A surface rich in arginine and lysine poses a chemical problem: a binder has to accommodate those long, charged side chains while reaching the alanines and aromatic rings between them. The target here is a Cds6 C-terminal domain-containing protein from Variovorax, possibly just one domain of it. All structures and binding outcomes below are computed predictions, with no experimental measurement behind them.

Target sequence: METAVRAWAAAWSARDVDRYLAAYAPDFTPARGKDRKRWEADRRARIASKSKISVTIDDLVISVSGQTASARFKQIYRADRLNHTDRKTLELQRVGNQWLIRKESVGA

Starting design, a 74-residue minibinder: SSVLEKEEFRKLKALRLMLDAVIVAEKTGDDTELKRLFKKYPEARKFVEDFLKEQGKKTYSYADVRYALILLLQ

Here is the predicted structure of the unmutated complex.
Amino acid sequence: METAVRAWAAAWSARDVDRYLAAYAPDFTPARGKDRKRWEADRRARIASKSKISVTIDDLVISVSGQTASARFKQIYRADRLNHTDRKTLELQRVGNQWLIRKESVGA
Amino acid sequence: SSVLEKEEFRKLKALRLMLDAVIVAEKTGDDTELKRLFKKYPEARKFVEDFLKEQGKKTYSYADVRYALILLLQ
Repeated sequence: METAVRAWAAAWSARDVDRYLAAYAPDFTPARGKDRKRWEADRRARIASKSKISVTIDDLVISVSGQTASARFKQIYRADRLNHTDRKTLELQRVGNQWLIRKESVGA
Repeated sequence: SSVLEKEEFRKLKALRLMLDAVIVAEKTGDDTELKRLFKKYPEARKFVEDFLKEQGKKTYSYADVRYALILLLQ
């Protein structure tokens, strides 16, 4: 489970959009009512628009309950001129041999 | 799709310009460029405003706009 969260951040930092998107469950619920296709296009454009991305995970706390898990951490994001630190929560679902992201929220 | 990706890329350009402008407005009180950009890019303005509404903000400061733009640009 920790490996899944760190692989997700590594894919983002590497600007490997296919691996980044593969970390999300097929039924991931994008914020703001976006459909999956539009959300994916948004992520591709965001990541492609940066020349360099660094995503660091700090203070990682993981809770597992059966087939679901919660990961809370401090995300340190740097990309070109953007620098932002915030807390993030990923809610993951076990799907076969993988833990995939089903929900993503920022803050507490 | 390539069409959807190009649409998102256009929004990103507007959001980046708005971020620069809101930083100026926050530091100096001069929101002339921010207002111009909001008029020029109504889809991007709506994107920012919808985000702030989801955060429960019916009225919002320049700092609220800056925070939204930083998140929307990641």

The binder's helix 1 lies along a target helix, from Lys37 to Ser49. Helix 3 meets the target loop bearing Arg32 and Lys34, while helix 4 and the C-terminus reach target strands at Tyr77, Leu82, His84, Asp86 and Val106. Each variant mutates the working design, the best binder so far, and is compared with it.

The first variant changes phenylalanine 51 to asparagine and leucine 71 to glutamate. Phe51 only grazes target Arg32, while Leu71 rests against target Val106. The pair is predicted to weaken binding and is dropped. Asn51 remains marginal, and Glu71 gives up the valine contact and sits near target Asp86. Repulsion between the acids is plausible, though neither mutation is tested alone.

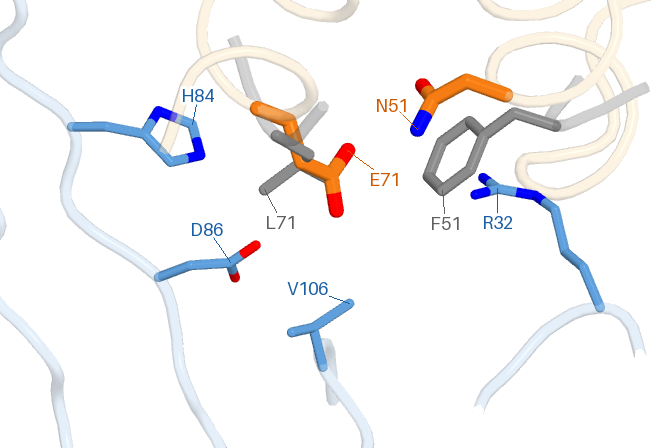
Leucine 71 to glutamate and phenylalanine 51 to asparagine, with old side chains gray, new ones orange, and target Arg32, His84, Asp86 and Val106 blue. Only one of the repeated predictions is pictured each time, with dashes for its possible hydrogen bonds; a bond that most other predictions lack is treated as absent in the text.

Next come leucine 73 to isoleucine and glutamine 74 to methionine. Leu73 touches target Leu82; Gln74 lies against target Tyr77 and hydrogen bonds to Gln75. This variant outperforms in silico and becomes the working design. Ile73 keeps its predecessor's contacts, Met74 spans target Tyr77 and His84, and both backbones still bond to target Lys50. A flexible nonpolar side chain may suit those rings, but either mutation could supply the gain.

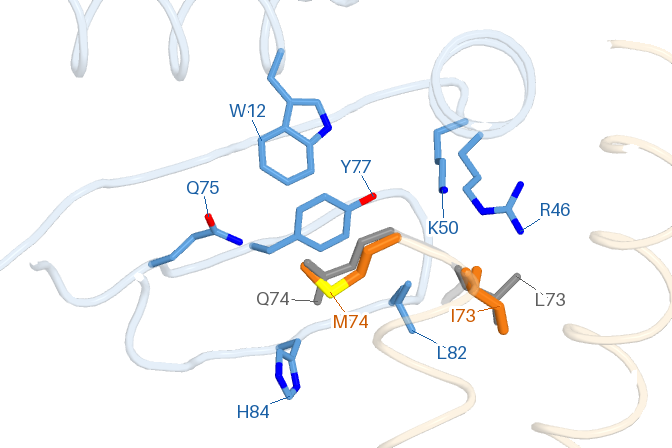
Glutamine 74 to methionine and leucine 73 to isoleucine, with target Lys50, Tyr77, Leu82 and His84.

Glutamate 54 to serine is paired with methionine 74 to glutamine. Glu54 only brushes target Arg32, whereas Met74 covers the two rings. Predicted binding is far weaker, and both mutations are discarded. Ser54 has no stable partner, and Gln74 touches target Trp12 and Tyr77 but not His84. The salt bridge from binder Asp20 to target Arg81 also disappears. Poorer nonpolar packing at the terminus probably contributes, though the serine may share the blame.

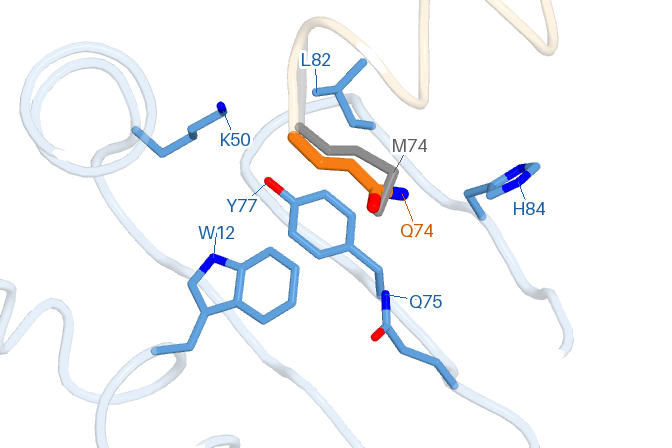
Methionine 74 to glutamine, with target Trp12, Tyr77 and His84.

In helix 1, a variant takes glutamate 8 to aspartate and aspartate 20 to glutamate. Glu8 lies on target Ala41 and the like-charged Asp42 and pairs with Arg46; binder Asp20 pairs with target Arg81. The combination underperforms in silico. Both salt bridges are gone, and Asp8 touches target Ala45 while staying near Asp42. Conserving charge seems insufficient when the reach of the side chains changes.

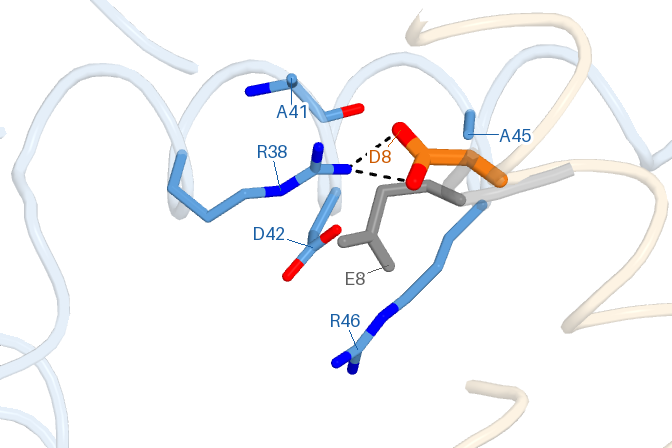
Glutamate 8 to aspartate, with target Asp42, Ala45 and Arg46.

Glutamate 5 to proline replaces a residue resting on target Ala45. The mutation is predicted to be deleterious. Pro5 makes no lasting contact, and binder Leu4 moves from target Lys37 and Arg38 to Ala45. Proline constrains the backbone, which may alter how the start of helix 1 sits.

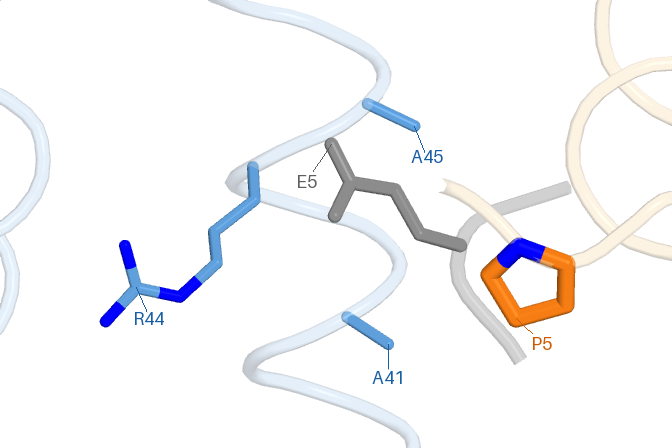
Glutamate 5 to proline, with target Ala41, Arg44 and Ala45.

Tyrosine 67 to tryptophan alters a residue that lies against target His84 and hydrogen bonds to Asp86. Modelled binding weakens, so tyrosine stays. Trp67 loses the hydrogen bond and scarcely reaches the histidine, suggesting that this spot favors the size and hydroxyl of a phenol over a larger ring system.

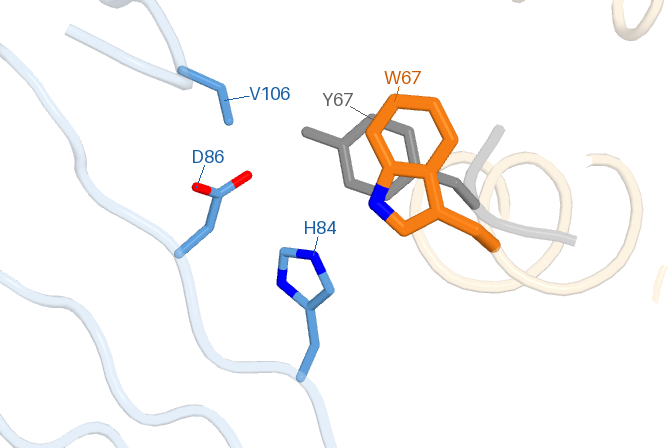
Tyrosine 67 to tryptophan, with target His84, Asp86 and Val106.

Isoleucine 73 to leucine restores the starting residue where Ile73 contacts target Leu82 and, through its backbone, Lys50. The reversal underperforms in silico. Leu73 keeps both contacts, but neighboring Met74 loses its backbone bond to target Lys50. Isoleucine thus contributes in its own right, perhaps because branching close to the backbone helps position the terminus.

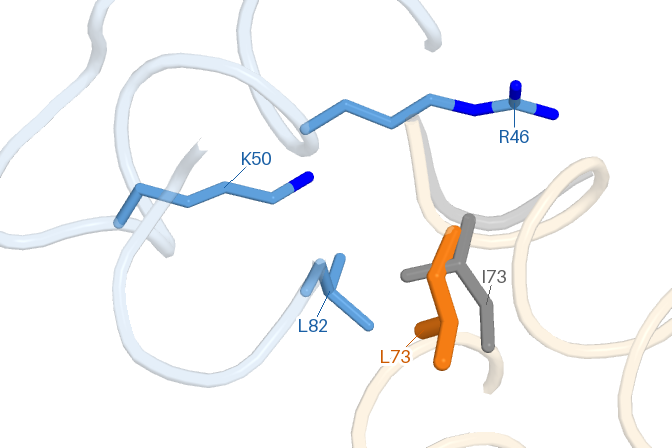
Isoleucine 73 to leucine, with target Arg46, Lys50 and Leu82.

One turn earlier, isoleucine 70 to leucine changes a side chain nestled against target Leu82 and His84. The swap is predicted to be neutral and is not kept. Leu70 retains only the histidine contact, and the binder shifts: the start of helix 1 loses contacts while Phe51 gains target Pro30 and Ala31. These changes may offset each other.

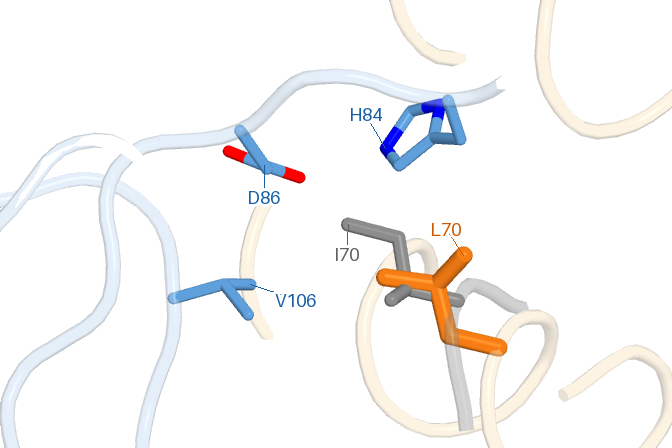
Isoleucine 70 to leucine, with the old binder overlaid on the new pose beside target His84, Asp86 and Val106.

Another variant combines glutamate 8 to valine with isoleucine 70 to asparagine. Glu8 contacts target Ala41, Asp42 and Arg46, while Ile70 sits on target Leu82 and His84. Together the mutations are predicted to weaken binding. Val8 fits against target Asp42 and Ala45, but Asn70 only skims the strand. Lost nonpolar packing at position 70 is a likely cost; the valine's own effect cannot be separated.

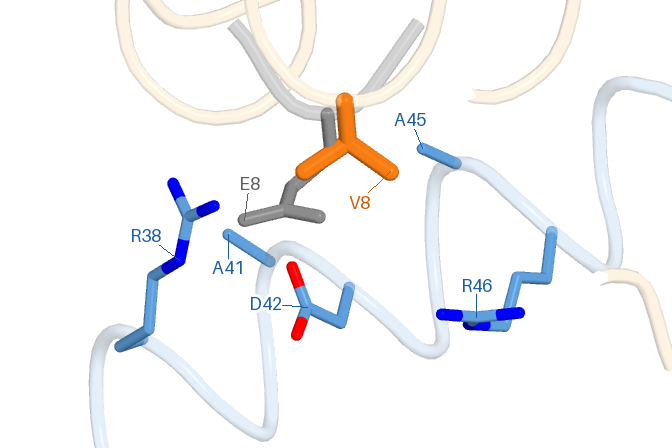
Glutamate 8 to valine, with target Ala41, Asp42, Ala45 and Arg46.

Glutamate 7 to tryptophan replaces the salt bridge partner of target Arg38. Predicted binding is about the same, and Glu7 stays. Trp7 hardly meets the arginine, while binder Lys11 gains a salt bridge to target Asp42. The original pairing appears either dispensable or compensated.

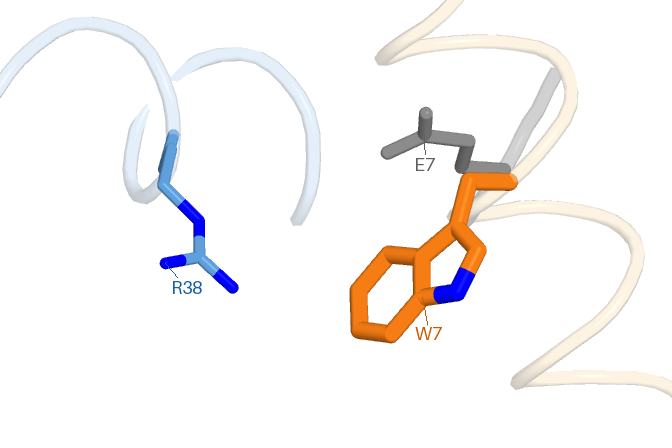
Glutamate 7 to tryptophan, with target Arg38.

Glutamate 8 to alanine trims the side chain that pairs with target Arg46 and lies against Ala41 and Asp42. It is predicted to strengthen binding and enters the working design. Ala8 still touches target Ala41 and Asp42, and the backbone of binder Leu71 now bonds to target Arg46. Removing an acid from beside another acid probably outweighs the lost salt bridge. Valine removes that charge too, but its bulk or the accompanying Asn70 may mask any benefit.

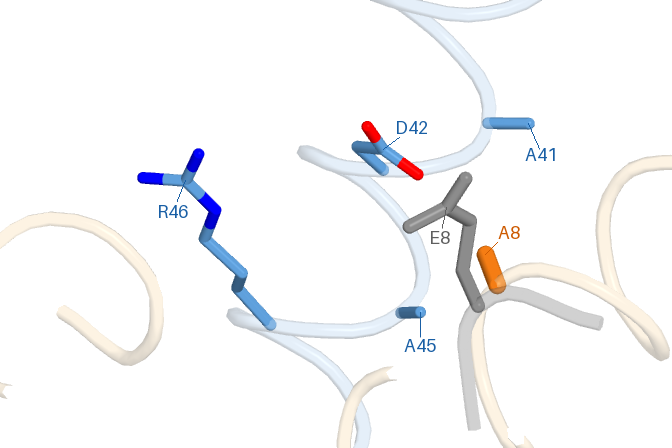
Glutamate 8 to alanine, with target Ala41, Asp42 and Arg46.

Methionine 74 to leucine changes the residue lying across target Tyr77 and His84. The variant performs comparably in silico, so methionine remains. Leu74 keeps both rings and the backbone hydrogen bonds, and adds target Leu82. Either nonpolar side chain seems to cover this patch adequately.

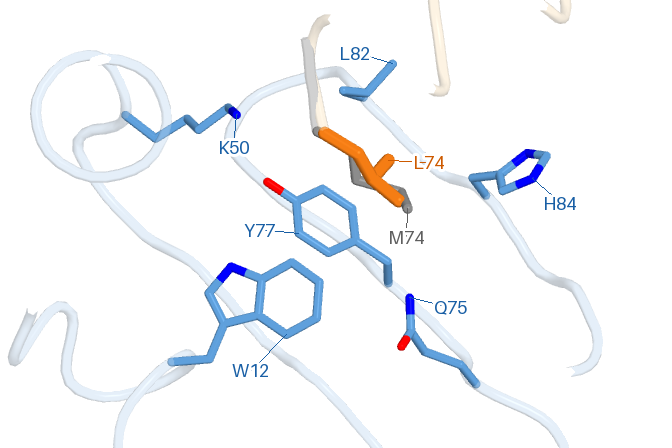
Methionine 74 to leucine, with target Tyr77, Leu82 and His84.

Phenylalanine 9 to leucine removes a ring that now rests on target Ala45 and Ala48. The predicted effect is neutral, and Phe9 is retained. Leu9 touches only target Ala45, which suggests that neither aromaticity nor the second alanine contact is essential.

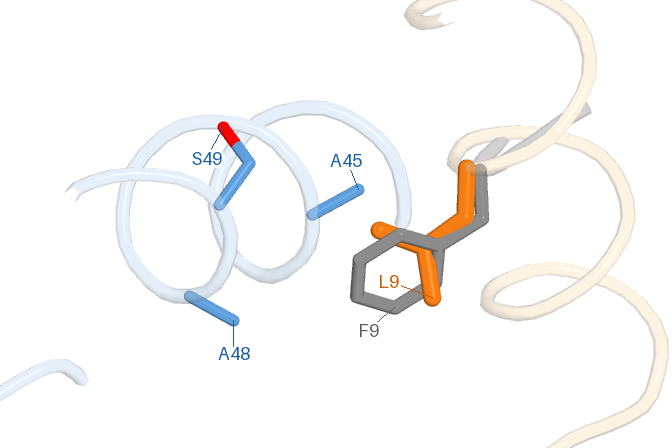
Phenylalanine 9 to leucine, with target Ala45, Ala48 and Ser49.

In helix 3, phenylalanine 47 to aspartate replaces a ring leaning on target Lys34. This mutation is predicted to be beneficial and is carried forward. Asp47 forms a salt bridge with that lysine, although it also approaches target Asp42. The attraction apparently outweighs both the nearby like charge and the loss of the ring.

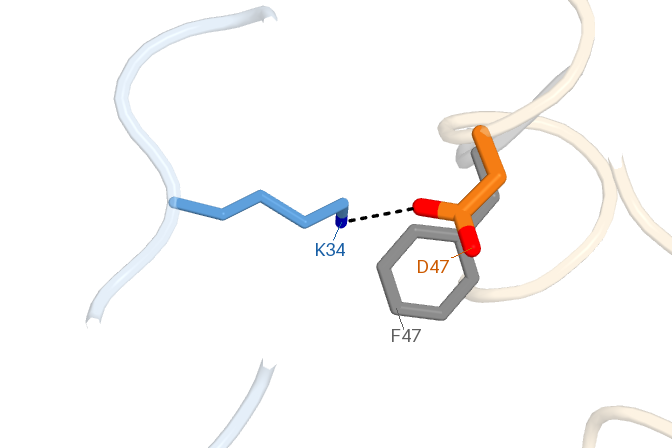
Phenylalanine 47 to aspartate, with target Lys34.

Glutamate 5 to leucine comes with leucine 71 to asparagine. Glu5 now only grazes target Ala41 and Arg44, while Leu71 contacts target His84 and Val106. The pair outperforms in silico, and the working design takes both. Leu5 settles on target Ala45; Asn71 makes only glancing contacts, and binder Phe51 takes up target Val106. Nonpolar packing by Leu5 and Phe51 may explain the gain, but neither mutation can be credited alone.

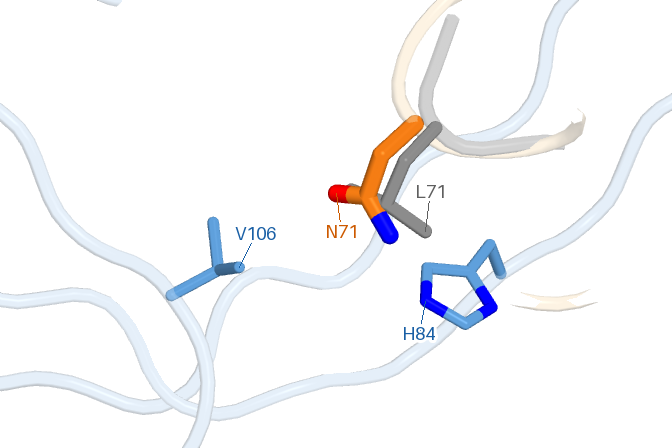
Leucine 71 to asparagine, with target His84 and Val106.

Aspartate 50 to tryptophan enlarges a residue lying against target Arg32. Computed binding is essentially unchanged, so the mutation is left out. Trp50 touches target Ala31 as well as Arg32, while binder Glu54 loses that alanine. One loop contact may simply replace another.

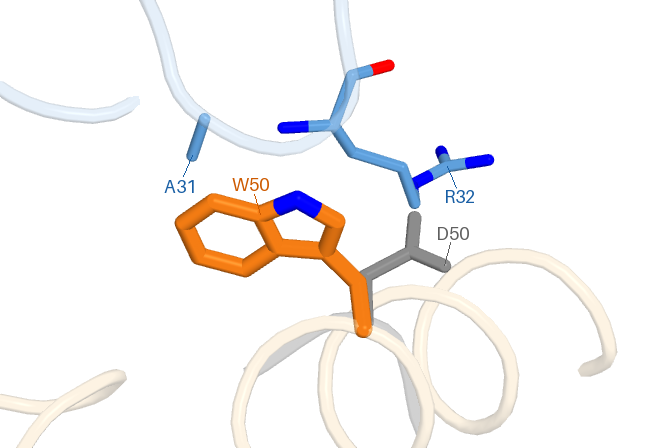
Aspartate 50 to tryptophan, with target Ala31 and Arg32.

The best design carries Leu5, Ala8, Asp47, Asn71, Ile73 and Met74. It outperforms the start by a wide margin in silico, and its interface is predicted with confidence.

Final sequence: SSVLLKEAFRKLKALRLMLDAVIVAEKTGDDTELKRLFKKYPEARKDVEDFLKEQGKKTYSYADVRYALINLIM

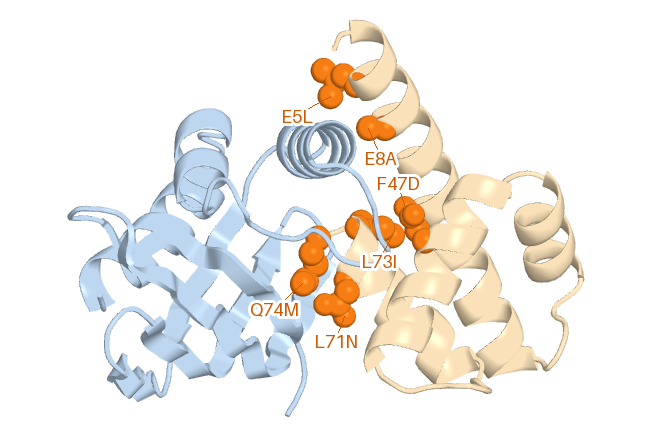
The whole final complex, with the target pale blue, the binder pale orange, and side chains that differ from the start as orange spheres.

Along the target helix, the predictions favor a nonpolar binder face, with Leu5, Phe9 and Leu12 around target Ala45; leucine also serves at position 9. Position 8 does best with small, uncharged alanine beside target Asp42. At the target loop, they favor aspartate at binder position 47 to pair with target Lys34. Tryptophan at position 7 or 50 brings no predicted gain.

On the target strands, the predictions favor binder Tyr67 for its hydrogen bond to target Asp86, an aliphatic residue at 70, isoleucine at 73, and methionine or leucine at 74 against target Tyr77 and His84. The binder's terminal backbone stays hydrogen bonded to target Arg46, Lys50 and Tyr77. Proline at 5, tryptophan at 67 and leucine at 73 are each disfavored. With less certainty, because they appear in paired mutations, so are aspartate at 8, asparagine at 70, glutamate at 71 and glutamine at 74, which put either an acid beside a target acid or an amide where nonpolar packing is available.